Substitutions in a nanobody against a DNA methyltransferase domain

The target is the DNA binding domain of 6-O-methylguanine DNA methyltransferase from Actinomycetes.

Target sequence: MGDHRRVRDVAEDYVEAVLDLVAQIPPGRASTYGVIAEAARERTGRGSARTVGRVMALYGSDVPWWRVVTASGAAAERVAGRALEALRAEGVPLTAHDPPRVDLREAGWEPGEETEPAQM

Starting nanobody, numbered sequentially along the chain: QVQLQESGGGLVQAGGSLRLSCTTSGRTFSIYLVSWFRQAPGEEREFVGAIGRSDGTAYYADSVKGRFTISRDNAKNTFYLQMNSLKTEDTAVYYCAALVLEPIGGMLVPPVYWGQGTQVTVSS

A model of the two together, with the target as the first chain:
Amino acid sequence: MGDHRRVRDVAEDYVEAVLDLVAQIPPGRASTYGVIAEAARERTGRGSARTVGRVMALYGSDVPWWRVVTASGAAAERVAGRALEALRAEGVPLTAHDPPRVDLREAGWEPGEETEPAQM
Amino acid sequence: QVQLQESGGGLVQAGGSLRLSCTTSGRTFSIYLVSWFRQAPGEEREFVGAIGRSDGTAYYADSVKGRFTISRDNAKNTFYLQMNSLKTEDTAVYYCAALVLEPIGGMLVPPVYWGQGTQVTVSS
Repeated sequence: MGDHRRVRDVAEDYVEAVLDLVAQIPPGRASTYGVIAEAARERTGRGSARTVGRVMALYGSDVPWWRVVTASGAAAERVAGRALEALRAEGVPLTAHDPPRVDLREAGWEPGEETEPAQM
Repeated sequence: QVQLQESGGGLVQAGGSLRLSCTTSGRTFSIYLVSWFRQAPGEEREFVGAIGRSDGTAYYADSVKGRFTISRDNAKNTFYLQMNSLKTEDTAVYYCAALVLEPIGGMLVPPVYWGQGTQVTVSS
């Protein structure tokens, strides 16, 4: 069935696009689910913050998933302690919130941006 | 599990150079990135720079750019911090840390392991 193969290829293209975008986030920087979703949508015609999170949960073992945070800089709740520790080890500046959040003004990254590591 | 041990610290005059080593052991192939931090008395720990284990790409805090270089020797499981043009404000205990990628309970959570630190004292 050609439709079966085309449907599978489209799903694989979206997963690949999301993982490729996340893999591009440099160490010392962070991006958001929304930013990744928008870039994936530009490439594949679809994407949302929720589906980015799902792709990372299912297929993200080889990419720096801890570098993806909410628009407010919050790490994923289930793993926030470990994610924030990893971000700090990469030199990502964190705010004084409780729990801490990524300072996206300093460390925020979008696809297509020239990459420089975050400064402390 | 990864263990780290810094060495090479000591007393050096301003303008001088010193090379620190971070020797890693255990499951060293799981190391994703090694970073250097420093802490002066009464101050918070400060990020100095980092290097990826696989691609060797390094990046630095602004305060040390152009003076410090991070490198690695994967065969020896050792990471280096070359410090040139040292200033008295570089006086601190220097730590290395390893960000490790390994599966934990079916979820990839990158634990961080720390060394014990080595003292660098820069005299004027």

All structures and binding effects here are computed predictions, not measurements.

1. The binder's Ser35, in CDR1, hydrogen-bonds to the backbone of target Ala89. Does Ser35Asp make the binder less sticky? Prediction: Yes, far less sticky. No reliable bound arrangement emerges. A likely reason is that aspartate brings a charge and cannot donate a hydrogen bond as serine can.

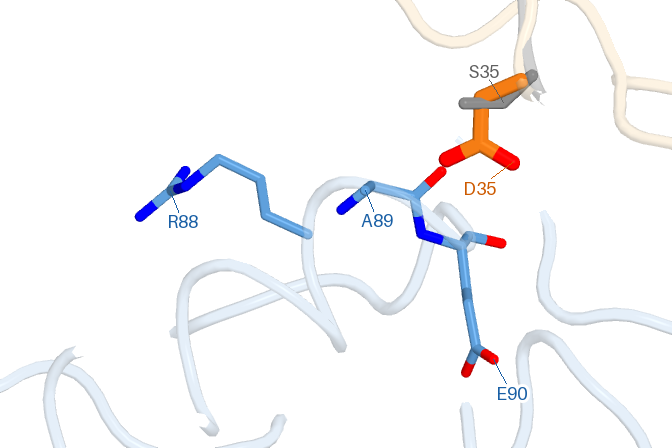
Ser35Asp is overlaid on the incumbent's pose near target Arg88, Ala89 and Glu90, with the old side chain gray, the new one orange and the target blue. These views use one predicted model apiece and draw its polar contacts as dashes; the description keeps to bonds found in a majority of the models.

2. Leu99, in CDR3, rests against target Trp66, Ala86 and Glu90. With Leu99Trp, does the binder hold on any differently? Prediction: Yes, it loses much of its hold. Its placement becomes uncertain, perhaps because the indole ring is too large for the space leucine fills.

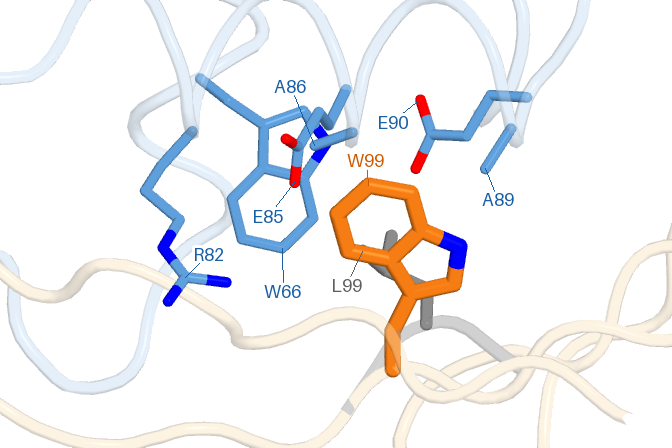
Leu99Trp is shown with target Trp66, Ala86 and Glu90 among its neighbors.

3. Pro110, in CDR3, nestles against target Trp65, Trp66 and Ala86. Would binding be better or worse after Pro110Met? Prediction: Much worse. The modelled complex is too uncertain to interpret, but a flexible methionine may sacrifice both proline's compact fit and its restraint on the loop.

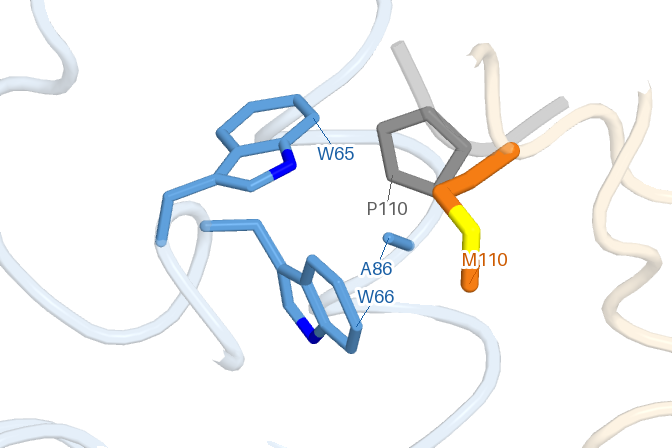
Pro110Met appears beside target Trp65, Trp66 and Ala86.

4. Val112, in CDR3, contacts target Glu85 and Ala89. Could Val112Asn cost the binder some grip? Prediction: Yes, the grip loosens. The new contacts cannot be assigned with confidence; a polar amide probably suits this helical surface less well than valine's methyl groups.

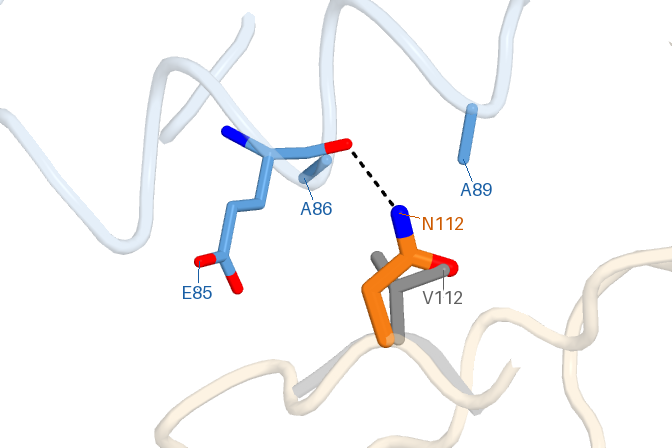
Val112Asn is drawn with target Glu85, Ala86 and Ala89.

5. Asp55, in CDR2, has no consistent contact with the target. Is Asp55Ser beneficial, detrimental or neutral? Prediction: Beneficial, and this candidate becomes the incumbent. Serine only grazes target Gln119, which hardly explains the gain. Removing a negative charge near the target's acidic tail may help.

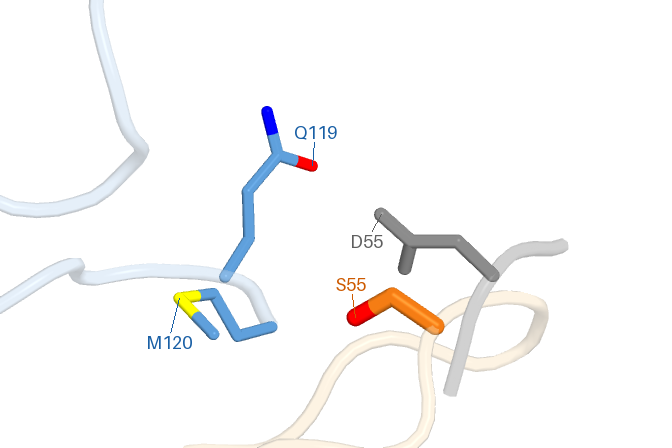
Asp55Ser is shown near target Gln119 and Met120.

6. Val109, in CDR3, lies against target Trp65 and Arg82. Does Val109Tyr lose affinity? Prediction: No, affinity is roughly preserved, and the incumbent stays. Tyrosine contacts Arg82 and hydrogen-bonds to it, possibly offsetting the lost contact with Trp65.

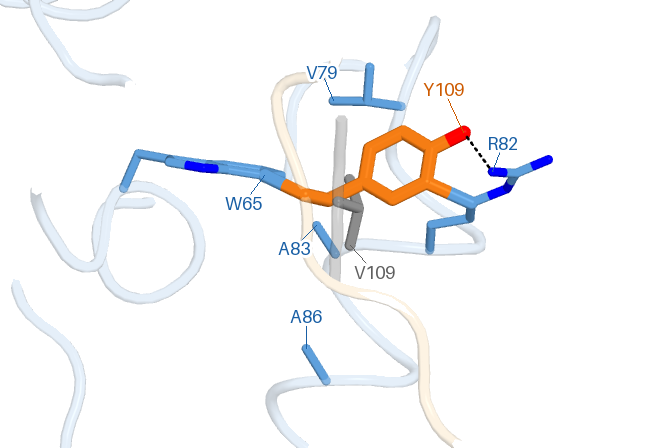
Val109Tyr appears with target residues including Trp65, Val79 and Arg82.

7. Leu33, in CDR1, leans on target Glu90, while Thr57, in CDR2, brushes target Gln119. Is the binder less sticky with Leu33Arg + Thr57Ser? Prediction: Yes, by a wide margin. No dependable complex emerges. The long arginine may crowd the interface, although this candidate alone cannot separate the two substitutions.

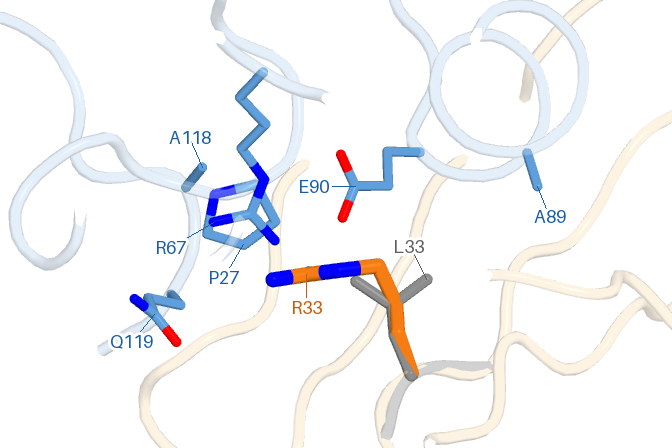
Leu33Arg is overlaid on the incumbent's pose, with target Pro27, Arg67, Ala89 and Glu90 in view.

8. Gly52, in CDR2, makes no lasting target contact, and Leu108, in CDR3, only skims target Trp65. Does Gly52Ile + Leu108Ser change the binder's hold? Prediction: Yes, it holds on better, and both substitutions carry forward. Ile52 now meets target Pro27, while Ser108 still skims Trp65. The added nonpolar contact is a plausible cause, but neither substitution is tested alone.

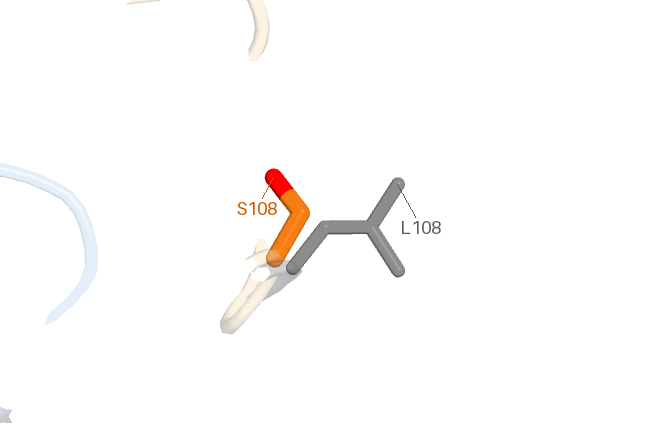
Leu108Ser is shown with no target residue near enough to draw.

9. The binder's Thr57 now lightly touches target Pro117. Would binding be better or worse after Thr57Ser alone? Prediction: Neither, it should be similar, so threonine stays. Serine makes an equally faint contact with target Gln119. This points to Leu33Arg as the problem in candidate 7, though the incumbent has since changed.

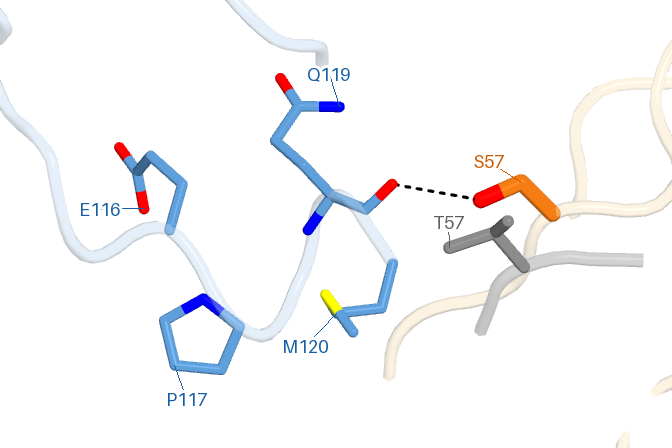
Thr57Ser appears alongside target Glu116, Pro117, Gln119 and Met120.

10. In the incumbent, Leu33 just reaches target Pro27 and Ala89. Could Leu33Glu cost some grip? Prediction: Yes, the grip loosens sharply. The binder has no convincing placement. With both arginine and glutamate appearing in poor candidates, this position probably prefers an uncharged, nonpolar side chain.

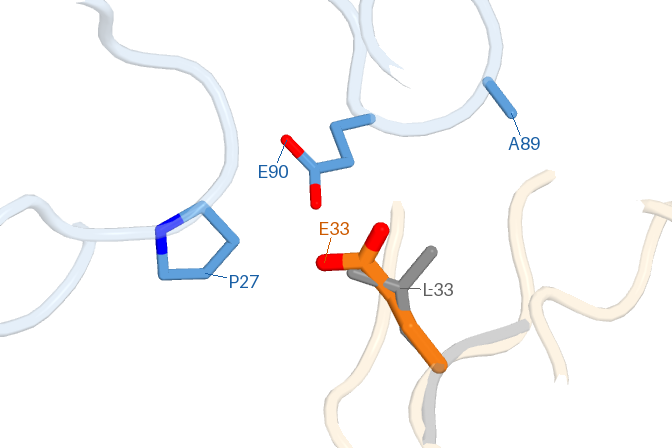
Leu33Glu is laid onto the incumbent's pose beside target Pro27, Ala89 and Glu90.

11. Met107, in CDR3, lies across target Met56, Gly60 and Trp65. Which label fits Met107Thr: beneficial, detrimental or neutral? Prediction: Neutral, so methionine remains. Threonine keeps only the Trp65 contact, while binder Thr57 settles against target Pro117. Methionine's extra reach seems dispensable.

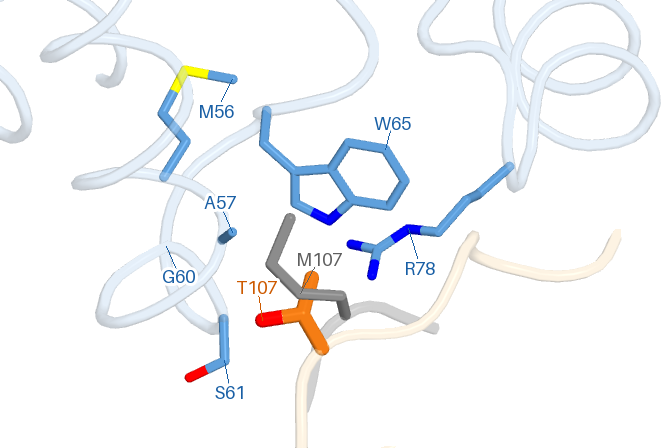
Met107Thr is drawn with target residues including Met56, Gly60 and Trp65.

12. Gly106, in CDR3, makes glancing contact with target Ser61. Does Gly106Ala lose affinity? Prediction: No, it stays about level, and the incumbent stands. Alanine touches Ser61 just as lightly, suggesting room for a methyl group. Elsewhere, binder Met107 gains contact with target Arg78, and binder Phe37 parts from target Arg88.

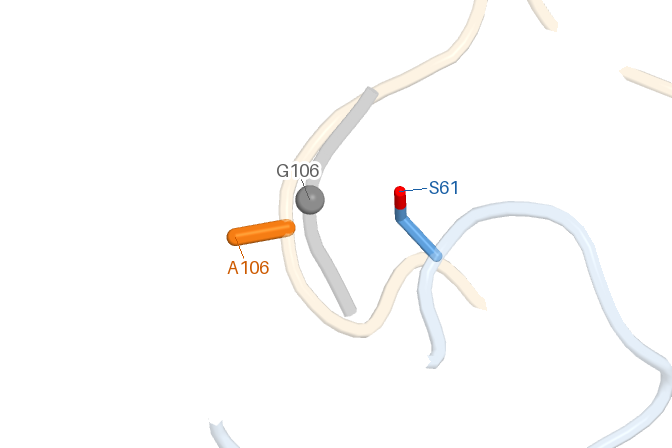
Gly106Ala is shown next to target Ser61.

13. Tyr32, in CDR1, hydrogen-bonds to target Arg67, and binder Leu99 sits against target Ala86 and Glu90. Does Tyr32Arg + Leu99Met make the binder less sticky? Prediction: Yes, less sticky. Met99 keeps leucine's partners, but Arg32 puts a positive charge beside Arg67, and binder Val109 loses touch with target Val79. Repulsion in place of a hydrogen bond is the likely cost, though methionine may contribute.

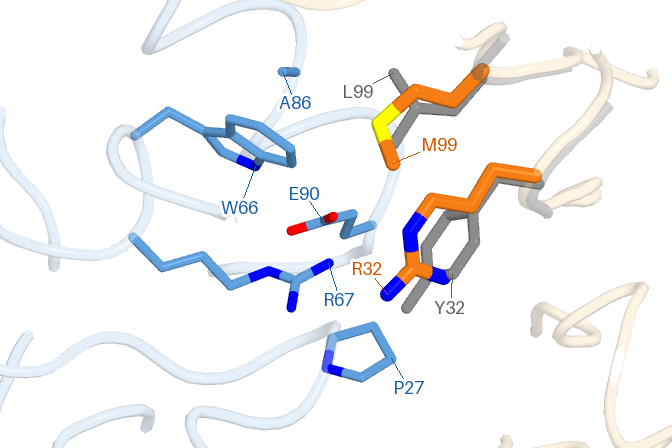
Tyr32Arg + Leu99Met appears with target Trp66, Arg67, Ala86 and Glu90.

14. In CDR2, Ile52 contacts target Pro27, while Tyr59 spans target Pro27, Gly28, Glu90 and Pro117 and hydrogen-bonds to the Glu90 backbone. Does the binder hold on differently with Ile52Leu + Tyr59His? Prediction: Yes, it loses hold. Both new residues touch Pro27, and His59 keeps the hydrogen bond but sheds tyrosine's other packing. Binder Thr57, Tyr60 and Leu101 gain contacts with target Ala118, Gln119 and Trp66, respectively. The smaller ring may explain the loss, but its effect is not isolated.

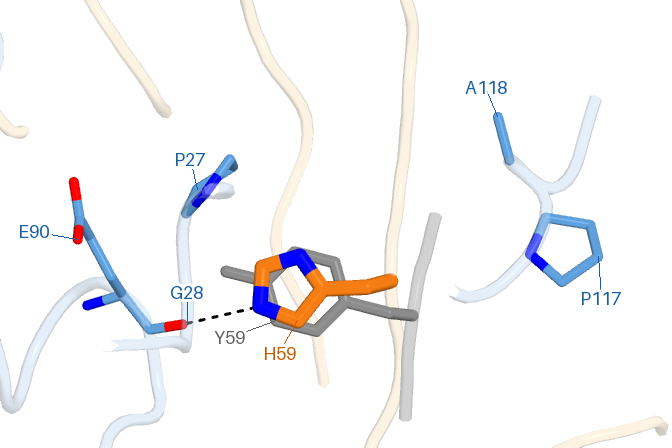
Tyr59His is shown among target Pro27, Gly28, Glu90 and Pro117.

15. The incumbent's Tyr59 retains those four partners and its hydrogen bond. Would binding be better or worse after Tyr59Ile? Prediction: Far worse. Isoleucine reaches only target Pro117, and binder Phe37 leaves target Arg88. CDR3 gains contacts with target Trp65 and Trp66, but these apparently cannot replace tyrosine's broad ring and hydrogen bond.

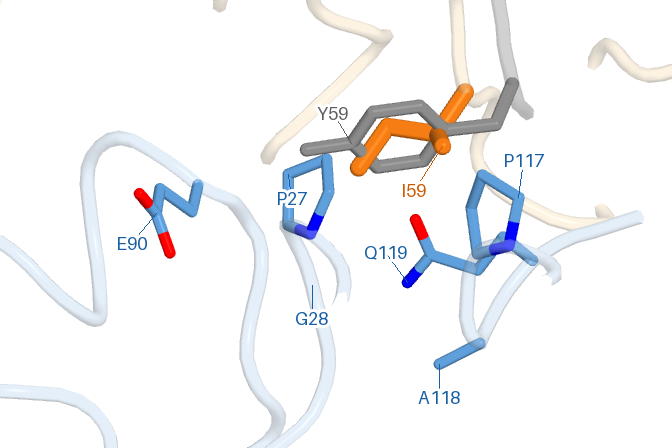
Tyr59Ile is drawn with target Pro27, Gly28, Glu90 and Pro117.

16. Pro111, in CDR3, only brushes target Arg82. Could Pro111Asp cost the binder some grip? Prediction: No, the grip tightens, making this the incumbent. Asp111 forms a salt bridge with Arg82, the likeliest source of the gain. Binder Thr57, Leu101 and Met107 also pick up target Pro117, Trp66 and Ser61, respectively, while binder Phe37 loses target Arg88 and binder Val109 loses target Trp65 and Val79.

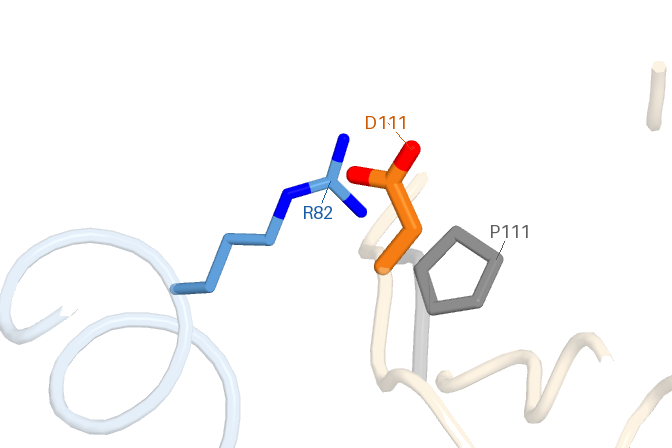
Pro111Asp appears beside target Arg82.

17. The binder's Pro110 fits against target Trp65, Trp66 and Ala86, and its backbone hydrogen-bonds to target Arg82. Is Pro110Trp beneficial, detrimental or neutral? Prediction: Strongly detrimental. Tryptophan contacts only Arg82. Binder Met107 separates from target Ser61, and the backbone of binder Ser108 loses its hydrogen bond to Trp65. As with methionine, a larger residue lacking proline's ring probably upsets the loop's fit.

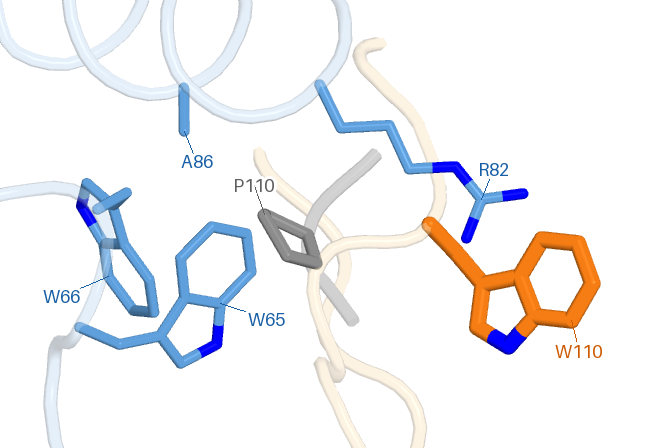
Pro110Trp is shown with target Trp65, Trp66, Arg82 and Ala86.

The best design is candidate 16, which carries Gly52Ile + Asp55Ser + Leu108Ser + Pro111Asp and is predicted to bind far better than the starting nanobody.

Final sequence: QVQLQESGGGLVQAGGSLRLSCTTSGRTFSIYLVSWFRQAPGEEREFVGAIIRSSGTAYYADSVKGRFTISRDNAKNTFYLQMNSLKTEDTAVYYCAALVLEPIGGMSVPDVYWGQGTQVTVSS

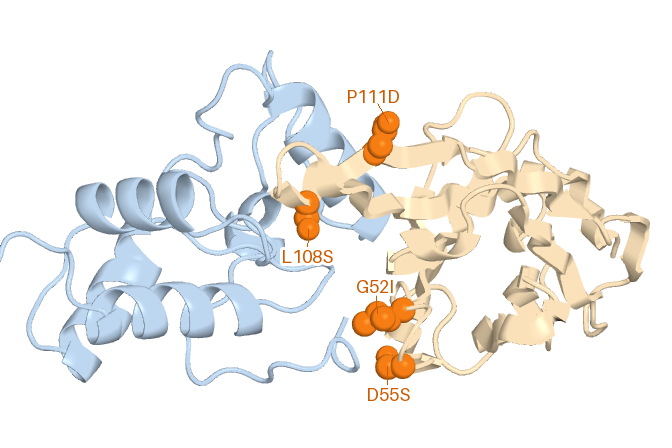
The final complex shows the target in pale blue and the binder in pale orange, with side chains that differ from the start as orange spheres.

The predictions favor a binder that fits closely around target Trp65, Trp66 and the helical stretch from Arg82 to Glu90. In CDR3, that means proline at 110, moderately sized nonpolar side chains such as Leu99 and Val112, and aspartate at 111 to pair with target Arg82. In CDR1, they favor nonpolar Leu33 and the hydrogen-bonding hydroxyls of Ser35 and, less certainly, Tyr32. In CDR2, they favor Tyr59 bridging target Pro27 and Glu90, a neutral serine at 55, and isoleucine at 52, whose benefit is seen only together with Ser108 in CDR3.

Binder positions 57, 106, 107 and 109 tolerate the substitutions tried, with no predicted gain. The predictions argue against charge at binder positions 33 and 35, a positive residue facing target Arg67, tryptophan at 99, larger replacements for Pro110, a polar amide at 112, and giving up the ring and hydroxyl of Tyr59.